The starting design was an antibody Fv modelled against a DUF2007 domain-containing protein from Tenacibaculum. Every complex here was a computed model, and every outcome a prediction rather than a measurement.

Target: MGNFIKIYSGTSILSNRLASLLNDATINTIVKDNQESGRLAGFGTLGKSVDILINDTDLEEAKKIVEEFQKEVSE

Starting design: VH: EVQLEQSGAELMKPGASVKISCKATGYDFTSEFLEWIKQRPGHSLEWIGEIRGSDGLAYYNEKVKGKVTFTADASSNTAYMQLSSLTSEDSAVYYCARFRLGDQYWGQGTTLTVSS VL: DIELTQSPATLSVTPGDSVSLSCRASQSIYKVLHWYQQKSHESPRLLIKYAKTLESGIPSRFSGSGSGTDFTLSINSVETEDFGVYFCQQENGNVITFGGGTKLDIK

Predicted structure:
């Protein structure tokens, strides 16, 4: 048994792409859109307000996928 | 082989509603987001939004608020886009597409004509 | 929304010429910029992904460059099959947007 933990924050489009990659690896994801809270609280999270959560039992495999994803979209 | 097959052309009157379908084959539709794109004659492409097949999680372009509704039927691997209160500005070719890192597929397009 | 501005709107060239098409983003999109070719009555065709990576099956005369806000699609020695409209597209933001397109006409 495990708990869901945040492993990524990004824009809604990039977050949705990462969620699909994790799902392909049979890693269940929860996508939380914090845009409403960020907008109400100010400008600190503008544009990157979507969080991806996974079960911490999947953390080792999920981390590898997230790292490869970030390398592909940032570099 | 991945394929996205769209429903046929539609000729509609102003004020009506229409539902366009996109059937996916060759991949697990339920784990992916499917994109909807509008293109008016002689114009560029306009992203309408996306829907995930498994749970119907949808994101819409703010510009189409109140105009468009996405649904999905996981058992038939089919996504639907409904447009309501049609006007001549809705006359366009509508595409479904699968946008994914390193891998993209487009439907053939569905032409919608709204005329008095 | 992130705006993509393409220029020029139209380019008329003779086969064998080399051309460059511009796409500018209203804010940084890093390298999350794709290029498409669209011919009349067809679905868009992906040419270049992530600014610089050539899609499988696309001729090597096509290339992409740039990052951040300024991007270029280059066609070395244009062929008659290259006429059509070229669009850039970004997916770095919270909505996907496309540029207005550059029409490549062959004289």
């Amino acid at each position: 048994m495990g708990n869901f933990i945040k492993i990524y924050s990004g824009t809604s489009i990039l977050s949705n792409r990462l969620a699909s990659l994790l799902n392909d690896a049979t890693i269940n994801t929860i996508v939380k859109d914090n845009q409403e809270s960020g907008r109400l609280a100010g400008f600190g999270t503008l544009g990157k307000s979507v969080d991806i959560l996974i079960n911490d039992t999947d953390l080792e495999e999920a981390k590898k996928i997230v790292e490869e994803f970030q390398k592909e979209v940032s570099e | 082989e991945v394929q996205l097959e769209q429903s046929g052309a539609e000729l509609m009157k102003p004020g009506a509603s229409v539902k366009i379908s996109c059937k996916a084959t060759g991949y697990d539709f339920t784990s992916e987001f499917l994109e909807w794109i509008k293109q008016r004659p002689g114009h560029s492409l306009e992203w309408i939004g996306e829907i995930r097949g498994s749970d119907g999680l949808a994101y819409y372009n703010e510009k189409v608020k109140g105009k468009v509704t996405f649904t999905a039927d996981a058992s038939s691997n089919t996504a639907y886009m409904q447009l309501s209160s049609l006007t001549s500005e809705d006359s366009a070719v509508y595409y479904c597409a699968r946008f994914r890192l390193g891998d993209q597929y487009w439907g053939q397009g569905t032409t919608l004509t709204v005329s008095s | 929304d992130i705006e993509l501005t393409q220029s020029p709107a139209t380019l008329s060239v003779t086969p064998g010429d080399s051309v460059s098409l511009s796409c500018r983003a209203s804010q940084s999109i890093y390298k999350v910029l794709h290029w498409y070719q669209q011919k009349s009555h067809e679905s868009p065709r992906l040419l270049i992904k992530y600014a610089k990576t050539l899609e499988s099956g696309i001729p090597s005369r096509f290339s992409g460059s740039g990052s951040g806000t300024d991007f270029t699609l280059s066609i070395n020695s244009v062929e008659t099959e290259d006429f059509g409209v070229y669009f850039c597209q970004q997916e770095n933001g919270n909505v996907i947007t496309f540029g207005g397109g550059t029409k490549l006409d062959i004289k």

With each chain numbered sequentially, target Arg17 sat between heavy-chain Glu35 and Glu50 and light-chain Glu91, forming salt bridges with them. The heavy-chain CDR3 reached target Leu21, Asp24 and Phe69. The light-chain CDR3 lay along target Thr11 to Ile13, and its CDR1 met the target's C-terminal end. This design was the initial reference.

Heavy-chain E35G + light-chain G93A was predicted to destabilize the complex severely. Glu35 had paired with target Arg17, and the Gly93 backbone had hydrogen-bonded to target Thr11. The variant had no reliable placement, and either the missing charge or the added methyl could have been responsible.

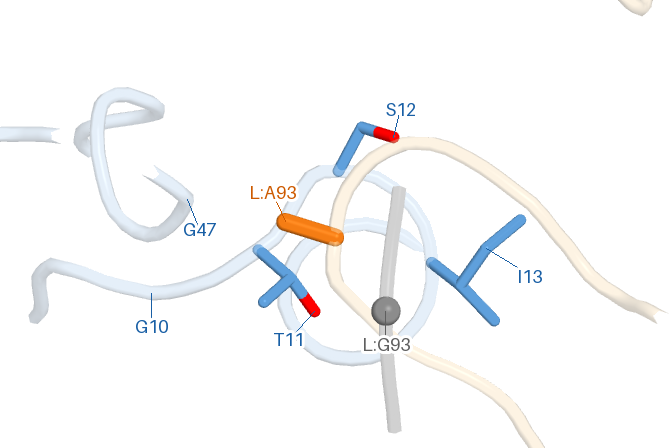
Light-chain G93A near target Thr11 and Ser12, overlaid on the reference pose, with the old side chain gray, the new one orange and target residues blue. Here and below, any dashes link polar atoms that lie close in one sampled model; the text goes by what most predictions agree on, which may be fewer bonds.

Light-chain N94A underperformed badly in silico. Asn94 had rested against target Thr11 and hydrogen-bonded to Ser12 and the Gly47 backbone. Alanine has no amide to offer, which probably explained why the model no longer settled.

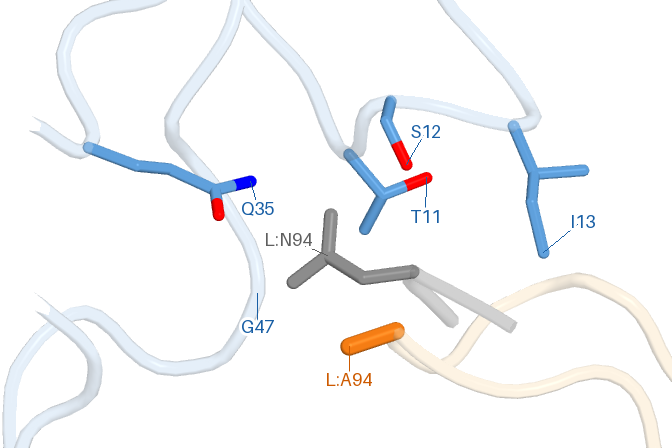
Light-chain N94A beside target Thr11, Ser12 and Gly47.

Light-chain E91M was predicted to stabilize the complex and became the reference. Methionine gave up the salt bridge to target Arg17 but lay against both that residue and Ile13. Heavy-chain Leu101 also gained contact with Arg17, while light-chain Asn94 lost a hydrogen bond to target Ser12. With heavy-chain acids already balancing the arginine, a flexible nonpolar side chain may have suited this spot better.

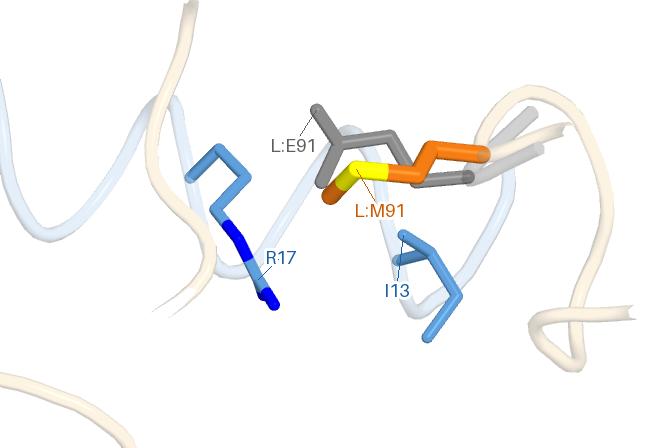
Light-chain E91M with target Ile13 and Arg17.

Heavy-chain L101Y fell far short of the reference in silico. Leucine had nestled against target Arg17, Leu21 and Phe69, whereas the tyrosine variant could not be positioned with confidence. The larger ring may have been hard to accommodate in these surroundings.

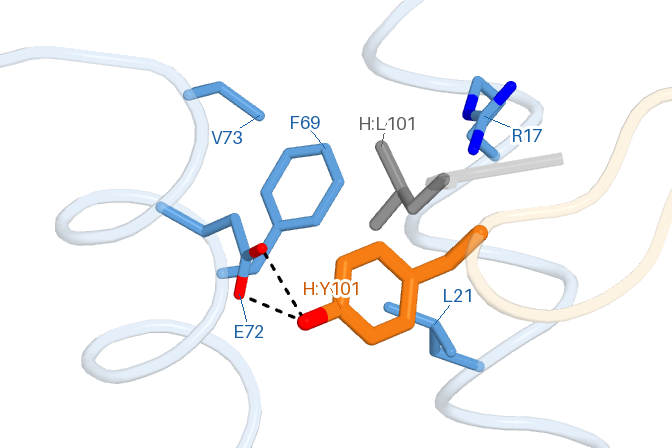
Heavy-chain L101Y among target Arg17, Leu21 and Phe69.

For heavy-chain R52Q + F99W, the prediction was strong destabilization. Arg52 had only grazed target Val31, while Phe99 had hydrogen-bonded to target Arg17 through its backbone. A bulky indole might have displaced that backbone, but the uncertain model could not separate the swaps.

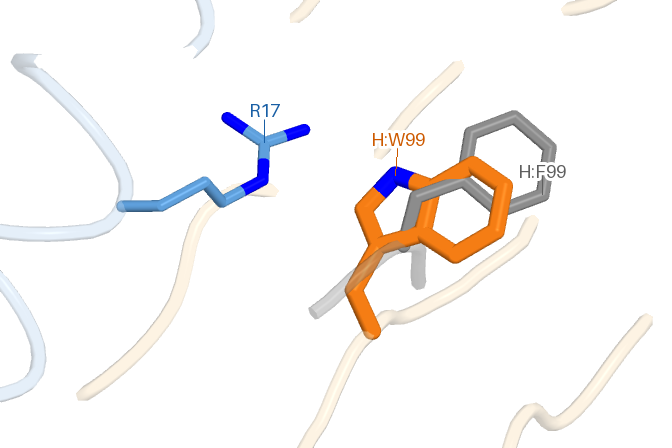
Heavy-chain F99W near target Arg17, overlaid on the reference pose.

Heavy-chain R100P also underperformed by a wide margin in silico, leaving no dependable binding mode. Proline removed the charge that had paired with target Asp24, and its ring may also have distorted the loop.

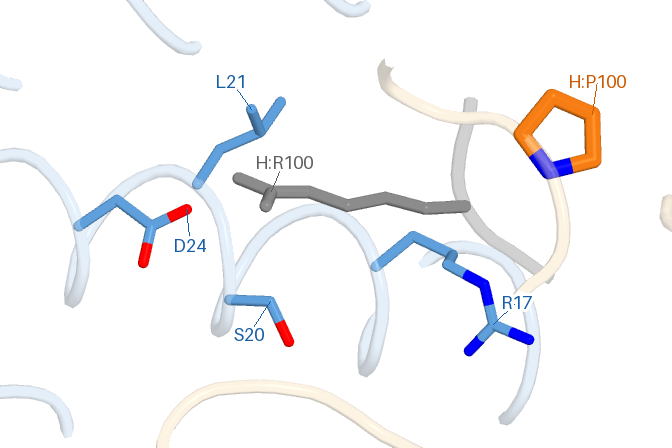
Heavy-chain R100P near target Ser20 and Asp24.

Heavy-chain F99G + light-chain G93D was predicted to be deeply destabilizing. The original residues had made backbone hydrogen bonds to target Arg17 and Thr11, respectively. Either a loosened heavy-chain loop or a crowded light-chain turn could have left the docking unresolved.

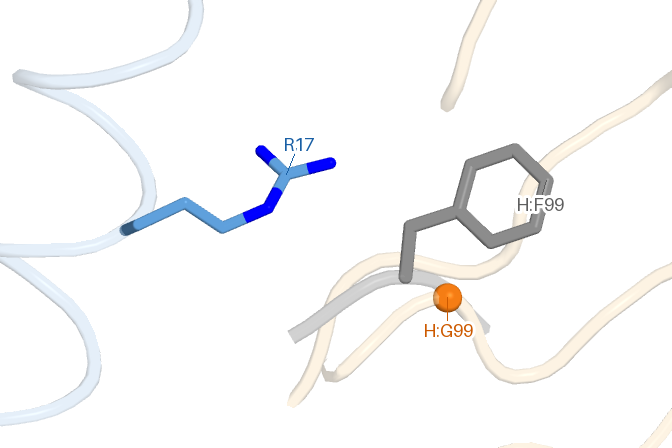
Heavy-chain F99G near target Arg17, overlaid on the reference pose.

Light-chain K31E + G93V greatly underperformed in silico, with no credible pose. Lys31 had lain along target Glu72, Val73 and Glu75, where an acid would plausibly be repelled. Valine also put a branched side chain near target Thr11, so the cause remained ambiguous.

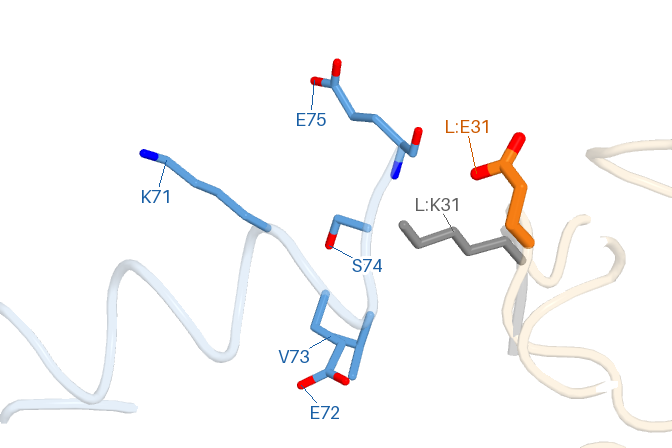
Light-chain K31E near target Glu72 and Glu75, overlaid on the reference pose.

A large predicted destabilization followed heavy-chain E35Q + L101D. Glutamine neutralized a partner of target Arg17, and aspartate put a charge where leucine had met target Leu21 and Phe69. Either could explain the lack of a well-defined complex.

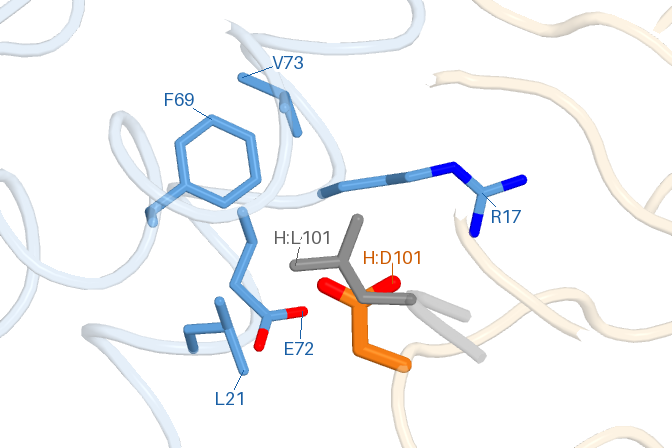
Heavy-chain L101D with target Arg17, Leu21 and Phe69.

Light-chain K31H was predicted to destabilize the complex substantially. Histidine touched target Val73 and Ser74 but lost lysine's contacts with Glu72 and Glu75, including the hydrogen bond to the Glu72 backbone. The pose shifted, and light-chain Asn94 no longer rested against target Thr11. Lysine's reach and charge apparently mattered.

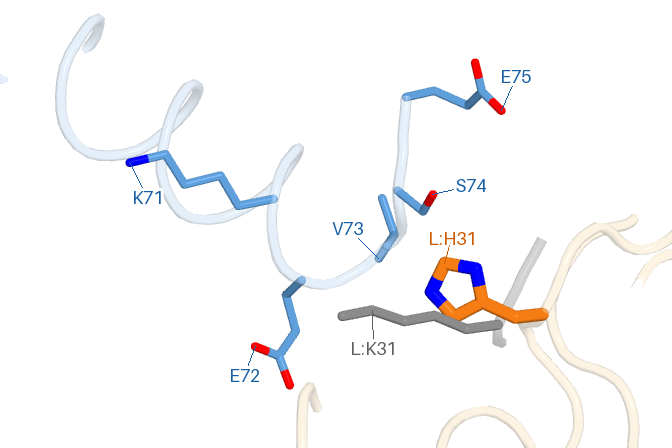
Light-chain K31H along target Glu72 to Glu75.

Light-chain K31R + M91E underperformed heavily in silico and gave no trustworthy placement. It traded away methionine's contacts with target Ile13 and Arg17 and set a broader cation near target Glu72. Since the starting design had tolerated Glu91, charge alone may not have sufficed at position 31, though arginine was not tested separately.

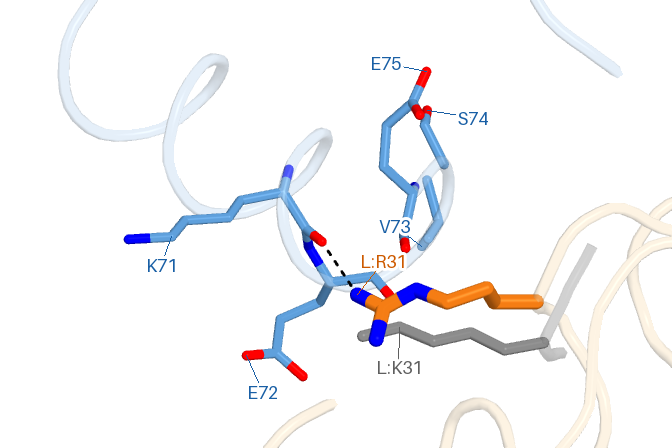
Light-chain K31R along target Lys71 to Glu75.

Light-chain Y30E + N92Y outperformed the reference in silico and replaced it. Tyr30 had merely brushed target Val73 and Ser74, whereas Glu30 lay against Ser74 and Glu75 and hydrogen-bonded to the Glu75 backbone. Tyr92 kept the backbone bond to target Thr11 and added contact with Leu14. Light-chain Ser67 and Gly68 also reached target Glu75. Broader coverage seemingly outweighed lost hydrogen bonds to target Asn16, Ser20 and Glu72, though neither swap could be credited alone.

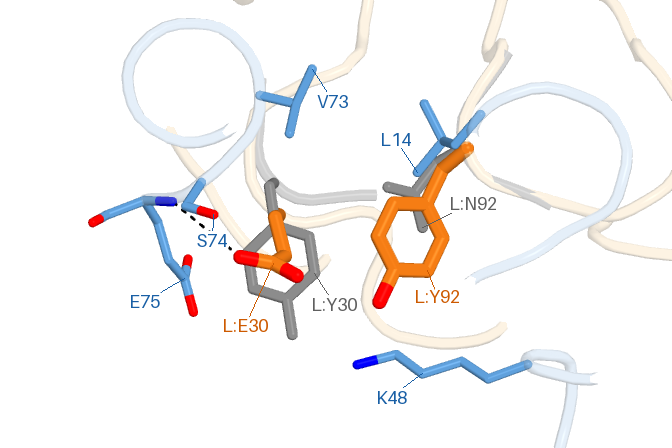
Light-chain Y30E + N92Y with target Leu14, Lys48, Ser74 and Glu75.

Heavy-chain L101Y + G102K was predicted to stabilize the complex further and was carried forward. Tyr101 kept contact with target Leu21 and Phe69 and exchanged Arg17 for Glu72. Lys102 also met Glu72, where glycine had made no steady contact. Heavy-chain Glu32 and Arg100 gained hydrogen bonds to target Ser20, and light-chain Lys31 regained its bond to the Glu72 backbone, while light-chain Glu30 lost its bond to Glu75. Since L101Y had fared poorly earlier, its fit probably depended on Lys102, the intervening light-chain swaps, or both.

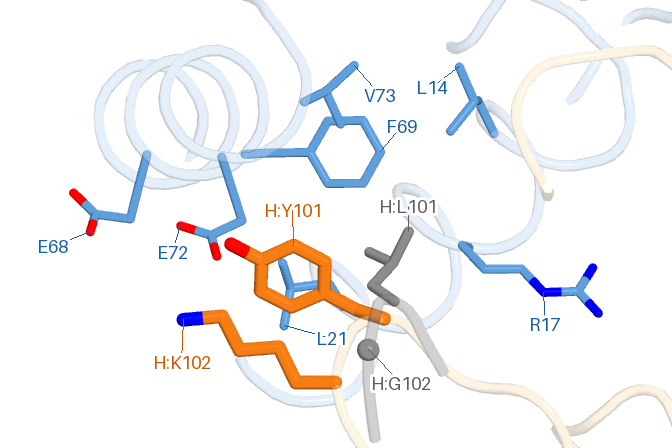
Heavy-chain L101Y + G102K with target Leu21, Phe69 and Glu72.

Light-chain T53L + Y92R performed on a par with the reference in silico and was not kept. Leu53 replaced a hydrogen bond to target Glu72 with simple contact. Tyr92 had by now been touching target Leu14 and hydrogen-bonding to Lys48; arginine met Leu46 instead, retaining the backbone bond to Thr11. Light-chain Lys31 gained a salt bridge to target Glu72 and Glu30 lost a hydrogen bond to target Ser74, so gains and losses may have cancelled.

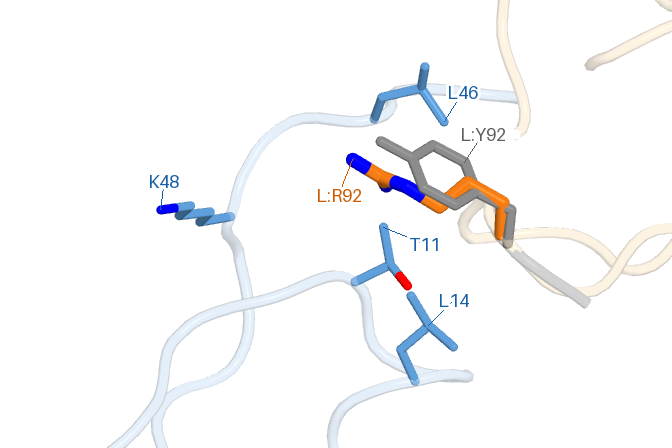
Light-chain Y92R with target Thr11, Leu14, Leu46 and Lys48.

Heavy-chain F99Y was predicted to destabilize the complex. The backbone bond to target Arg17 survived, but the hydroxyl found no target partner. Hydrogen bonds from heavy-chain Glu32 to target Ser20 and from light-chain Gly93 to target Thr11 disappeared, suggesting that the added group nudged neighbouring loops.

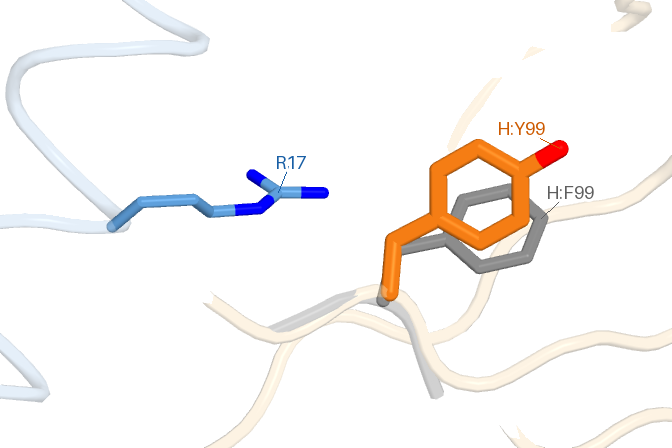
Heavy-chain F99Y beside target Arg17.

Light-chain Y92N markedly underperformed in silico, with no convincing pose. Restoring asparagine removed the ring that had met target Leu14 and Lys48. Earlier designs had tolerated asparagine, so this one may have come to depend on a larger residue there.

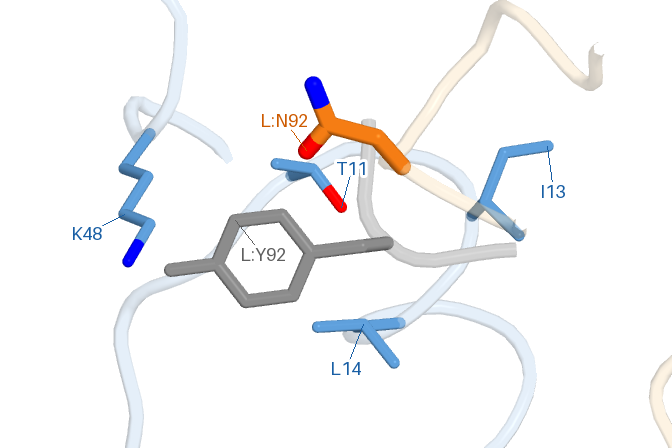
Light-chain Y92N near target Leu14 and Lys48, overlaid on the reference pose.

Heavy-chain F33W left predicted stability essentially unchanged and was not adopted. Both rings rested against target Asn16, and the larger one gained nothing new.

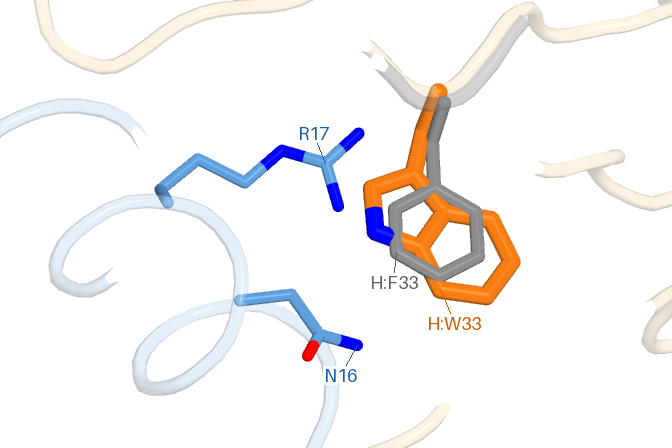
Heavy-chain F33W with target Asn16 and Arg17.

The best design overall carried heavy-chain L101Y + G102K and light-chain Y30E + E91M + N92Y. It far outperformed the starting design in silico, with a confidently modelled interface.

Final design: VH: EVQLEQSGAELMKPGASVKISCKATGYDFTSEFLEWIKQRPGHSLEWIGEIRGSDGLAYYNEKVKGKVTFTADASSNTAYMQLSSLTSEDSAVYYCARFRYKDQYWGQGTTLTVSS VL: DIELTQSPATLSVTPGDSVSLSCRASQSIEKVLHWYQQKSHESPRLLIKYAKTLESGIPSRFSGSGSGTDFTLSINSVETEDFGVYFCQQMYGNVITFGGGTKLDIK

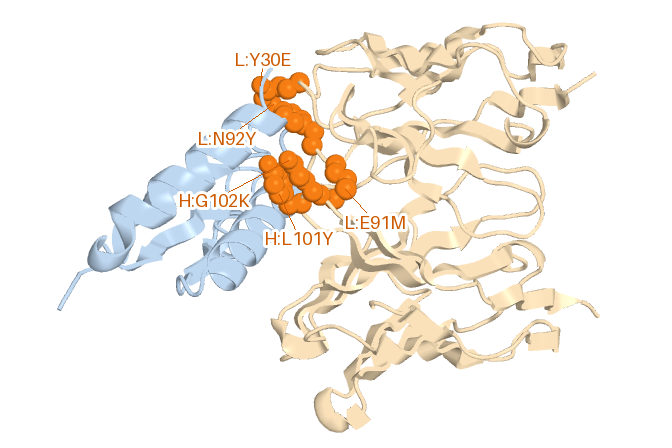
The whole final complex, with the target pale blue, the binder pale orange and side chains that differ from the start as orange spheres.

For this target, the predictions favored heavy-chain acids at 35 and 50 around target Arg17, with nonpolar light-chain Met91 covering Arg17 and Ile13. They favored heavy-chain Phe99, Arg100 opposite target Asp24, and an aromatic at heavy-chain 33 against target Asn16. Target Leu21 and Phe69 suited a hydrophobic residue at heavy-chain 101, with tyrosine favored only in the later design alongside Lys102. On the light chain, the models preferred Lys31, accompanied by Glu30, along the target's C-terminal end, a large side chain at 92, and Asn94's amide near target Ser12.

The predictions argued against proline at heavy-chain 100, tyrosine at heavy-chain 99, histidine at light-chain 31 and alanine at light-chain 94. Replacing heavy-chain Glu35 or light-chain Gly93 also looked risky, although those swaps were only ever tried in combination with others.